Student: The target is a DinB-like domain-containing protein from Cyclobacterium: METTKGPKFPLPKEYPLFYKGYIDLVAEKDLKTLSLAQEQFVKNLFGNLTTEKALLSYETNKWSFNELLGHIIDTEKIMHFRALSISRGEKSDFPGFDQDNYVKTAAFNAQPIDKLLDTFLLHRKLLWNFIEAIPEDQINNIGSVDAKPMSLSALLYIIFGHMEHHISIIKNYYLSL

The starting minibinder is: MLFRFLQKLAEFVEERGDEEALEMVLEMLFDADNGQGDFTEEERELMRRIMKAMREEGEATEEAEEVARELGV

Predicted complex (target, then binder):
Amino acid sequence: METTKGPKFPLPKEYPLFYKGYIDLVAEKDLKTLSLAQEQFVKNLFGNLTTEKALLSYETNKWSFNELLGHIIDTEKIMHFRALSISRGEKSDFPGFDQDNYVKTAAFNAQPIDKLLDTFLLHRKLLWNFIEAIPEDQINNIGSVDAKPMSLSALLYIIFGHMEHHISIIKNYYLSL
Amino acid sequence: MLFRFLQKLAEFVEERGDEEALEMVLEMLFDADNGQGDFTEEERELMRRIMKAMREEGEATEEAEEVARELGV
Repeated sequence: METTKGPKFPLPKEYPLFYKGYIDLVAEKDLKTLSLAQEQFVKNLFGNLTTEKALLSYETNKWSFNELLGHIIDTEKIMHFRALSISRGEKSDFPGFDQDNYVKTAAFNAQPIDKLLDTFLLHRKLLWNFIEAIPEDQINNIGSVDAKPMSLSALLYIIFGHMEHHISIIKNYYLSL
Repeated sequence: MLFRFLQKLAEFVEERGDEEALEMVLEMLFDADNGQGDFTEEERELMRRIMKAMREEGEATEEAEEVARELGV
């Protein structure tokens, strides 16, 4: 039987500590099962938003639904690219990114919410095709992000923990809109 | 800018072993991951203290100073 073990839960030395909150949200979780549940939540919520509601936020200067989903897409693409490169043995340091400026620059509010949703779902398919193809001896590779260690397994846990963080924000602040 | 700013504050206090400040900055950073919001006065005073230390140690970048000015810290 050839099985691919899932990524081990990362140790704090494997990532910048400001990601710890995201990683801890999904400790002890089966990431594939969690990903499917996340995709269903996002599909049900964003697939039923009107264009008008997709532009709302619960507070001045907080992101709209469009901006929140766009931010999630940006983050998952960047983490996916880092994970790809690290799995290939990349030793070079990756820069951090200014997520606030990305949301400002991207103009997500000018995009249809159904196109953002489609993009998210398509990217999750690409992501899982990549994850399931990672050779077992690469799953524990460690690279460098923002001049700090970053393991492949940490990047994967960050992707799903980051979505759990935003699902919590949505449930607490966005569903009454 | 705000999220990167808070990341830099967290790194600064982590490297210096200020566990109480680190915990507070990590909470602020986690709460800022959906756009800019208001900070409490306690949070602003913490940011002022950290920025003062960063300036004294030559660690305050131009980008950090820009955000600090916008926040009044």

Tutor: Every structure and outcome here is predicted, and none is measured.

Student: Binder F30 rests against target G21, Y22, L25 and H165. Does F30L improve binding, or is it a liability?

Tutor: It improves predicted binding and becomes the running best. Leucine keeps those contacts except L25, while binder E15 gains a salt bridge to target K148 and binder D33 settles against target H166. The smaller side chain may let the binder seat better.

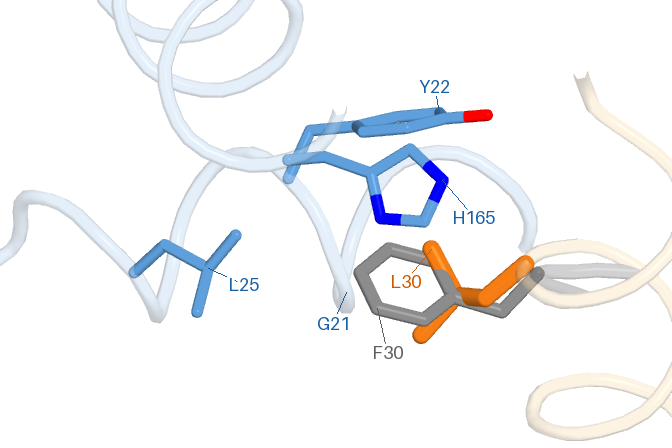
F30L beside target G21, Y22, L25 and H165, with the old side chain gray, the new one orange and target residues blue. In every panel, a dashed line is a polar contact in that particular model; the text goes by what most predictions agree on, which may be fewer bonds.

Student: Binder E15 pairs with target K148, and binder L22 grazes target L17. Is E15A with L22F likely to make the binder stickier?

Tutor: No, likely unchanged, so neither is kept. Phenylalanine leans on target L17 but the salt bridge goes; the effects may cancel, or both may be small.

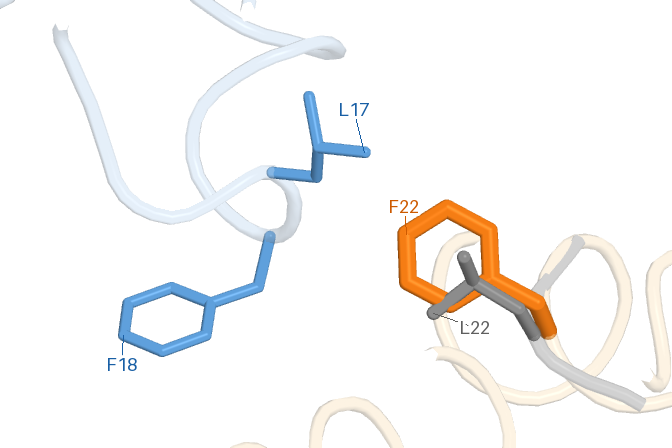
L22F near target L17 and F18.

Student: Binder M1's backbone bonds to target D98 and D100, and binder D33 hydrogen-bonds to target Y22, H71, Q99, H162 and H166. What's the verdict on M1V with D33V?

Tutor: Unfavourable, with far weaker predicted binding. The binder can no longer be placed reliably. Valine's inability to make aspartate's side-chain bonds is the likely cause, though this variant doesn't separate the changes.

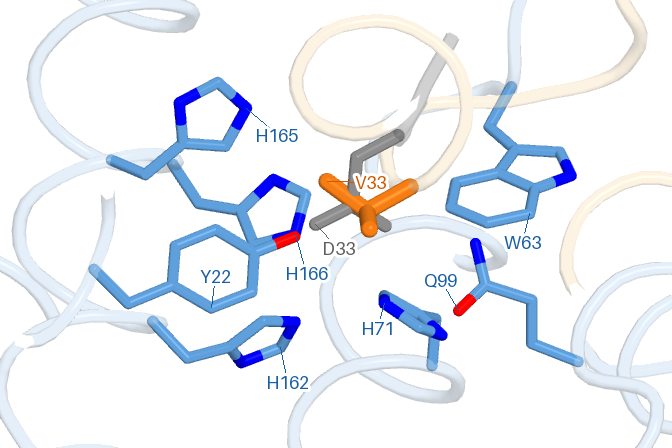
D33V among target Y22, H71, Q99, H162 and H166.

Student: Binder Q7 lies against target F18, and binder L22 grazes target L17. True or false: compared with the running best, Q7N with L22S changes binding very little.

Tutor: False; predicted binding deteriorates sharply. Asparagine adds a hydrogen bond to target F18's backbone, but binder M1 and L2 lose their backbone bonds at target D98 and D100. Perhaps the shorter side chain pulls the first helix out of position.

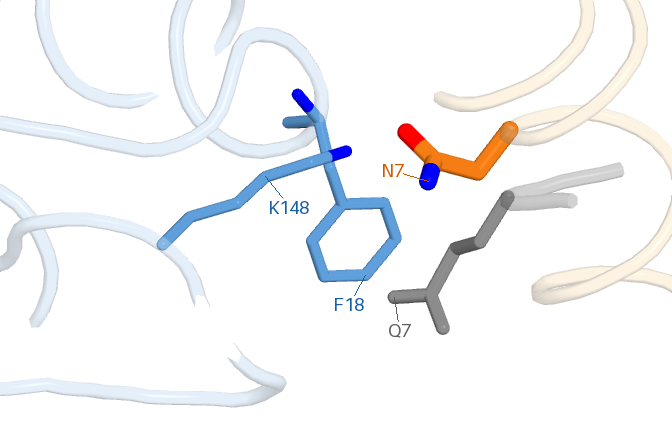
Q7N near target F18 and K148.

Student: Binder Q7 and E14 touch target F18 and L17, respectively. Does Q7K with E14K improve binding, or is it a liability?

Tutor: It's a large predicted liability. Both contacts survive, but binder R4 leaves target G96 and switches its salt bridge from target D146 to D98. Extra positive charge near target K148 may be unwelcome.

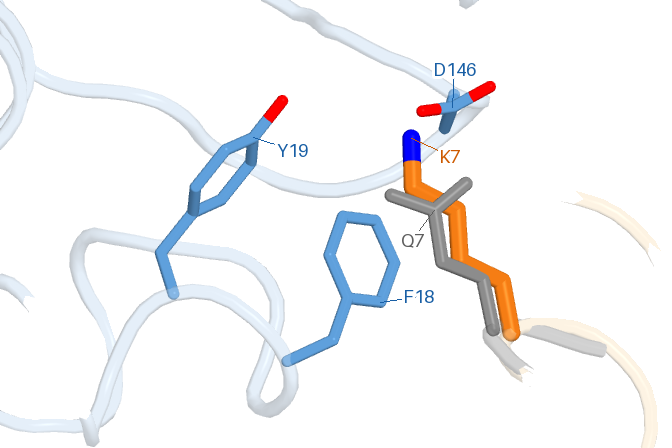
Q7K near target F18, Y19 and D146.

Student: Binder E11 touches target F18 and K148, close to the negative D146, and binder G37 brushes target K62. Is E11S with G37P likely to make the binder stickier?

Tutor: Yes, likely stickier, and both join the running best. The new residues only skim the target, while binder N34 gains a hydrogen bond to target Y174. Serine may relieve charge repulsion and proline may steady the loop, but their shares are unknown.

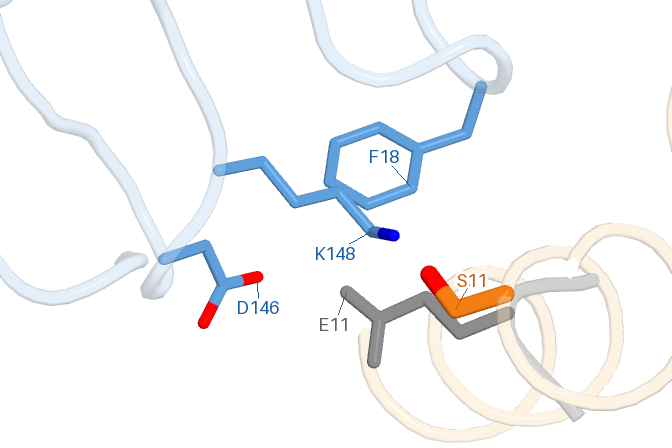
E11S near target F18, D146 and K148.

Student: Binder L2's backbone bonds to target D100, and binder L30 meets target G21, Y22 and H165. Binder N34 hydrogen-bonds to target Y58, K62 and Y174, and binder P37 brushes that lysine. What's the verdict on L2H, L30W, N34S and P37V?

Tutor: Unfavourable, with much weaker modelled binding. Tryptophan reaches target L25, but serine loses the bonds to target Y58 and Y174, and histidine the bond to target D100. Binder D33 also loosens against target H166. Bulk at position 30 may unseat it, consistent with F30L.

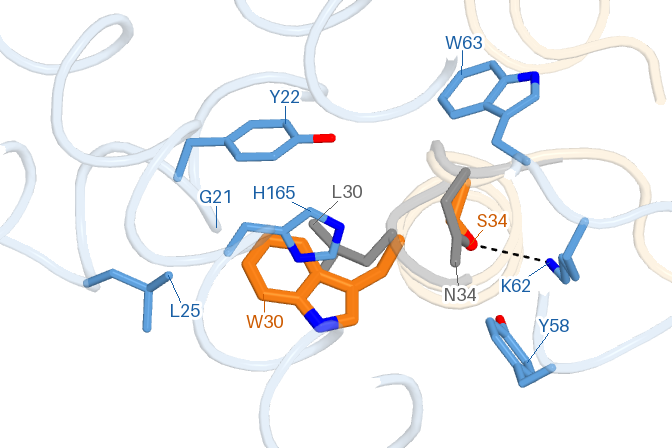
N34S and L30W beside target Y22, L25, Y58, K62 and H165.

Student: Binder F3 touches target Q99 and bonds through its backbone to target D100; binder A64 has no lasting contact. True or false: F3Y with A64D changes binding very little.

Tutor: True, by prediction, so the running best stands. Tyrosine adds a hydrogen bond to target Y22, aspartate finds no partner, and binder N34 loses its bond to target Y174.

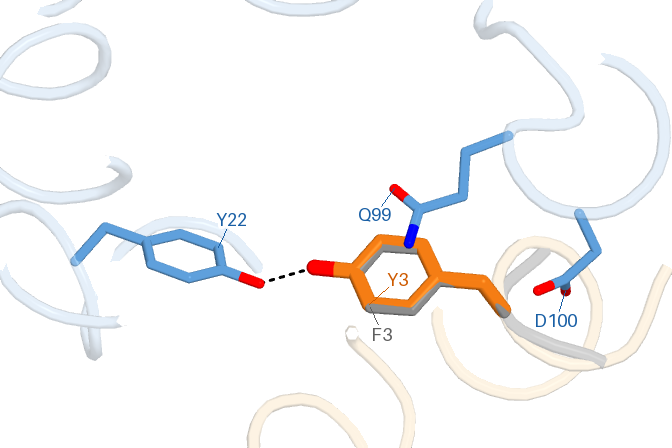
F3Y near target Y22, Q99 and D100.

Student: Does F3Y alone, at that same contact with target Q99 and D100, improve binding, or is it a liability?

Tutor: Neither; it's predicted to be neutral. The hydroxyl again reaches target Y22, perhaps only repaying the cost of leaving water.

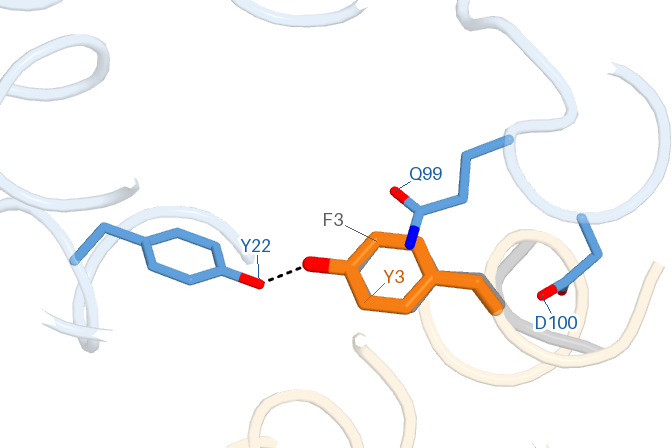
F3Y beside target Y22, Q99 and D100.

Student: Binder D38 sits near target E59, a like charge. Is D38V with F3Y likely to make the binder stickier?

Tutor: No, likely unchanged, and neither is kept. Tyrosine bonds as before and the like-charge pairing disappears, but binder G35 loses its backbone bond to target K62. That repulsion probably costs little.

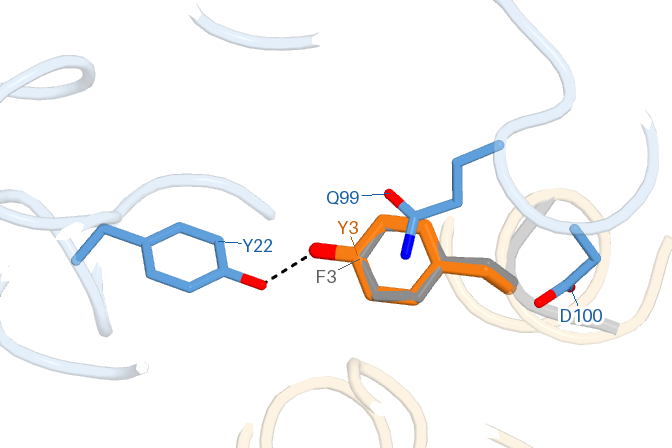
F3Y with target Y22, Q99 and D100.

Student: Binder K8 has no lasting contact, E15 pairs with target K148, and binder A32 and P37 graze target Q99 and K62, respectively. What's the verdict on K8H, E15R, A32Q and P37S?

Tutor: Unfavourable, with weaker predicted binding. Arginine puts a positive charge beside target K148, glutamine and serine make glancing contacts, and histidine stays free. Repulsion is a plausible cause, as is losing proline's stiffness.

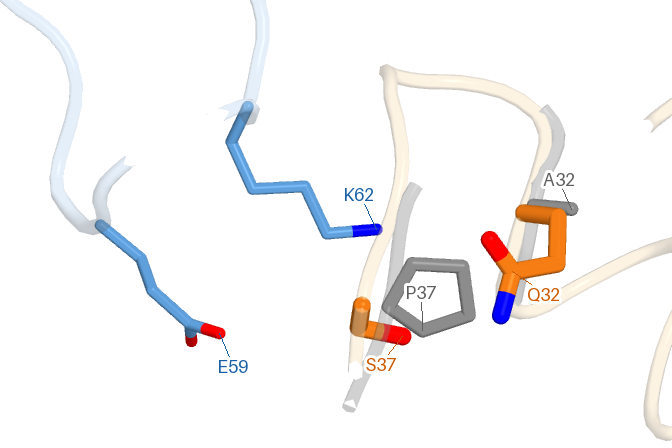
P37S and A32Q near target E59 and K62.

Student: Binder F3, Q7 and E15 meet target Q99, F18 and K148, respectively, and binder N34 bonds to target Y58, K62 and Y174. True or false: combining F3Y, Q7E, E15D and N34H changes binding very little.

Tutor: True, as modelled, so the running best stands. Tyrosine bonds to target Y22, glutamate holds target F18 despite nearby D146, and aspartate preserves the salt bridge. Histidine keeps the bond to target Y58 and nestles against W63, I169 and Y174 there, perhaps offsetting its lost bonds.

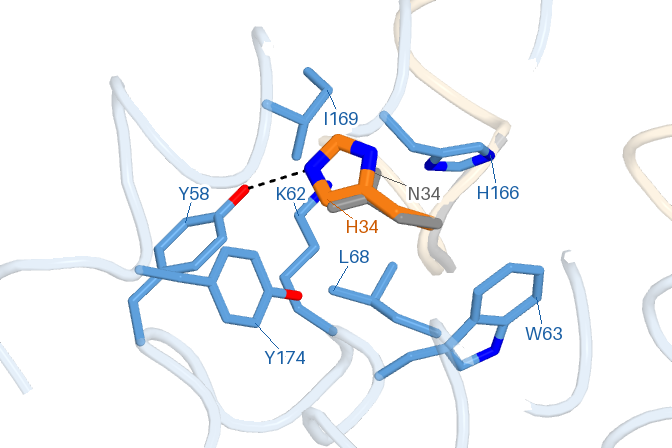
N34H among target Y58, K62, W63, I169 and Y174.

Student: Binder D33 bonds to target Y22, H71, Q99, H162 and H166. Does D33I alone improve binding, or is it a liability?

Tutor: It's a severe predicted liability, and no dependable bound arrangement emerges. As with valine, a hydrocarbon side chain presumably cannot satisfy this polar, histidine-rich pocket.

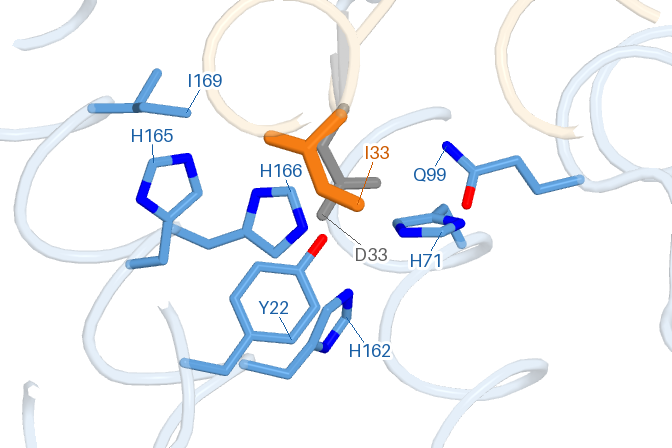
D33I among target Y22, H71, Q99, H162 and H166.

Student: Binder F3 touches target Q99, and binder L26 touches target F18 and K20. The backbones of binder D31 and Q36 bond to target K62 and N61, respectively. Are F3Y, L26I, D31E and Q36A together likely to make the binder stickier?

Tutor: Yes, likely stickier, and all enter the running best. Tyrosine bonds to target Y22, isoleucine keeps target K20 but leaves F18, and the backbone bonds persist. Since F3Y alone is neutral, the contacts don't readily explain the gain.

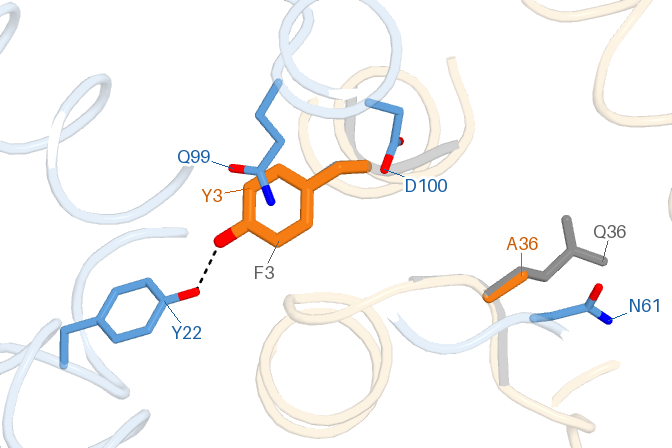
F3Y and Q36A with target Y22, N61, Q99 and D100.

Student: Binder Q7 and L29 touch target F18, while the backbones of binder G35 and A36 bond to target K62 and N61. What's the verdict on Q7M, L29A, G35K and A36F?

Tutor: Unfavourable, with far weaker expected binding. Target F18 stays in contact, but those loop bonds vanish and binder R4 loses target G96 and D146. Larger side chains may distort the loop, though Q7M could also contribute.

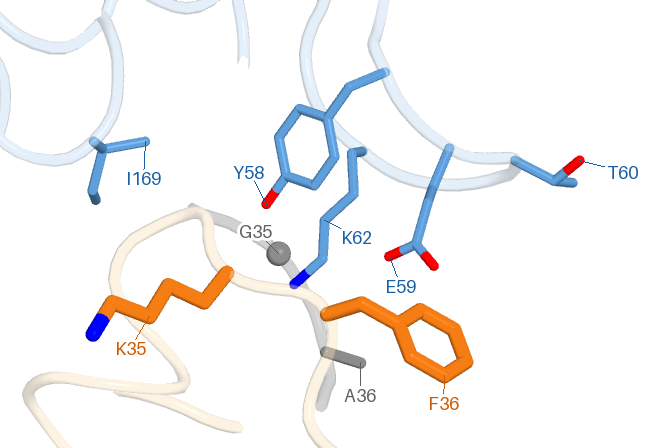
G35K and A36F near target Y58, E59 and K62, with the old binder laid onto the new pose.

Student: Binder L2, Q7, E15 and P37 meet target D100, F18, K148 and, faintly, K62. True or false: combining L2W, Q7D, E15L and P37G changes binding very little.

Tutor: False; computed binding deteriorates greatly. Tryptophan keeps the backbone bond, but aspartate sits near target D146, the salt bridge to target K148 goes, and binder R4 leaves target G96. Poorer charge matching and a floppier loop may add up.

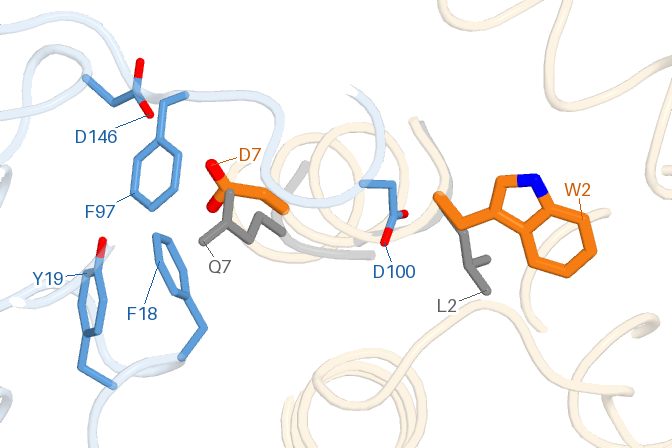
Q7D and L2W near target F18, D100 and D146.

Student: Binder Y3 bonds to target Y22, binder Q7 touches target F18, binder A10 grazes it, and binder A36's backbone bonds to target N61. Does combining Y3S, Q7T, A10F and A36Y improve binding, or is it a liability?

Tutor: It's a large predicted liability. Phenylalanine covers target L17 and F18, and the loop bond survives. However, the bond to target Y22 goes, binder R4 loses target G96 and D146, and binder E14 loses its bond to target L17's backbone. The reshaped first helix probably fits less well.

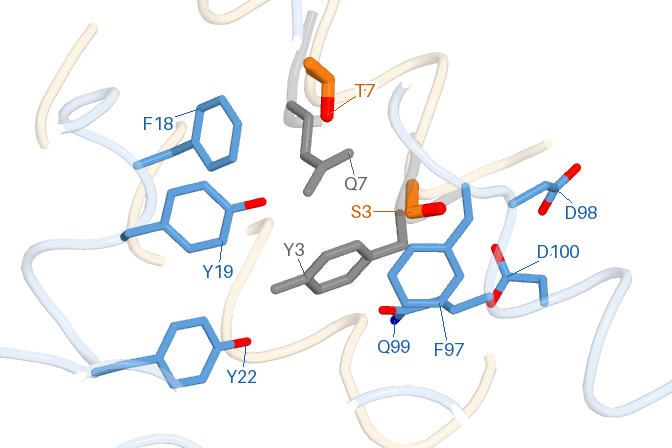
Y3S and Q7T near target F18, Y22, Q99 and D100.

Student: Binder E14 bonds to target L17's backbone and pairs with target K148; binder L29 touches target F18. Is E14Q with L29G likely to make the binder stickier?

Tutor: No, likely unchanged, so neither is kept. Glutamine retains the hydrogen bond without the salt bridge. Glycine hardly reaches target F18, but binder Y3 and L6 now meet it, possibly compensating.

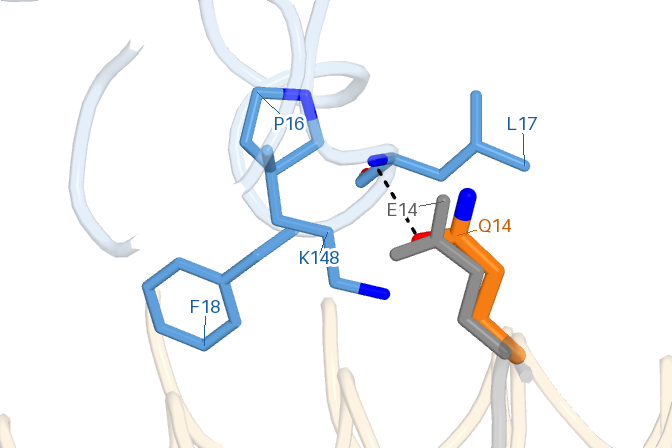
E14Q near target P16, L17, F18 and K148.

Student: Which design is best overall?

Tutor: The one carrying F3Y, E11S, L26I, F30L, D31E, Q36A and G37P, predicted to bind far better than the start, with a confidently modelled interface: MLYRFLQKLASFVEERGDEEALEMVIEMLLEADNGAPDFTEEERELMRRIMKAMREEGEATEEAEEVARELGV

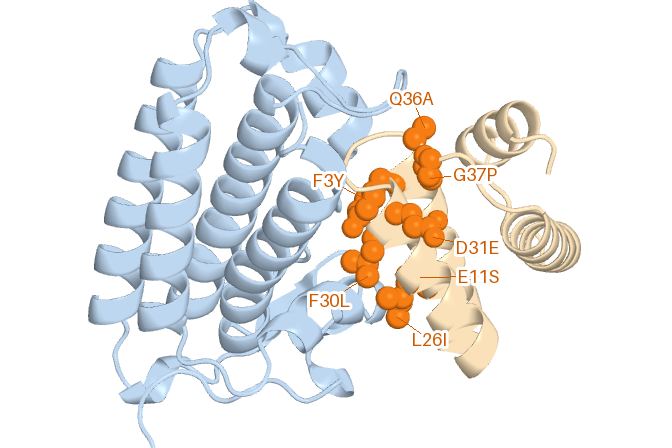
The final complex, with the target pale blue, the binder pale orange and side chains that differ from the start as orange spheres.

Student: What does this target want from a binder?

Tutor: Most clearly, the predictions favor aspartate at binder position 33, bonding to target Y22, H71, Q99, H162 and H166. Nearby, they favor leucine over an aromatic at 30 and a hydrogen-bonding asparagine at 34, where histidine appears tolerated. Small residues at 35 and 36 and proline at 37 seem to suit the loop, whose backbone grips target N61, K62 and W63.

Elsewhere, the favored design holds target D98 and D100 with its N-terminal backbone, pairs binder R4 with target D146, and sets hydrophobic side chains against target L17 and F18. It has a small, neutral residue at 11 and acids near target K148, although the salt bridge from either 14 or 15 appears dispensable. Position 7 seems to suit glutamine or the similarly shaped glutamate; every other replacement tried there fares far worse, though always alongside other changes.

The predictions argue most directly against hydrophobic residues at 33. More tentatively, they argue against a bulky loop and positive charge facing target K148.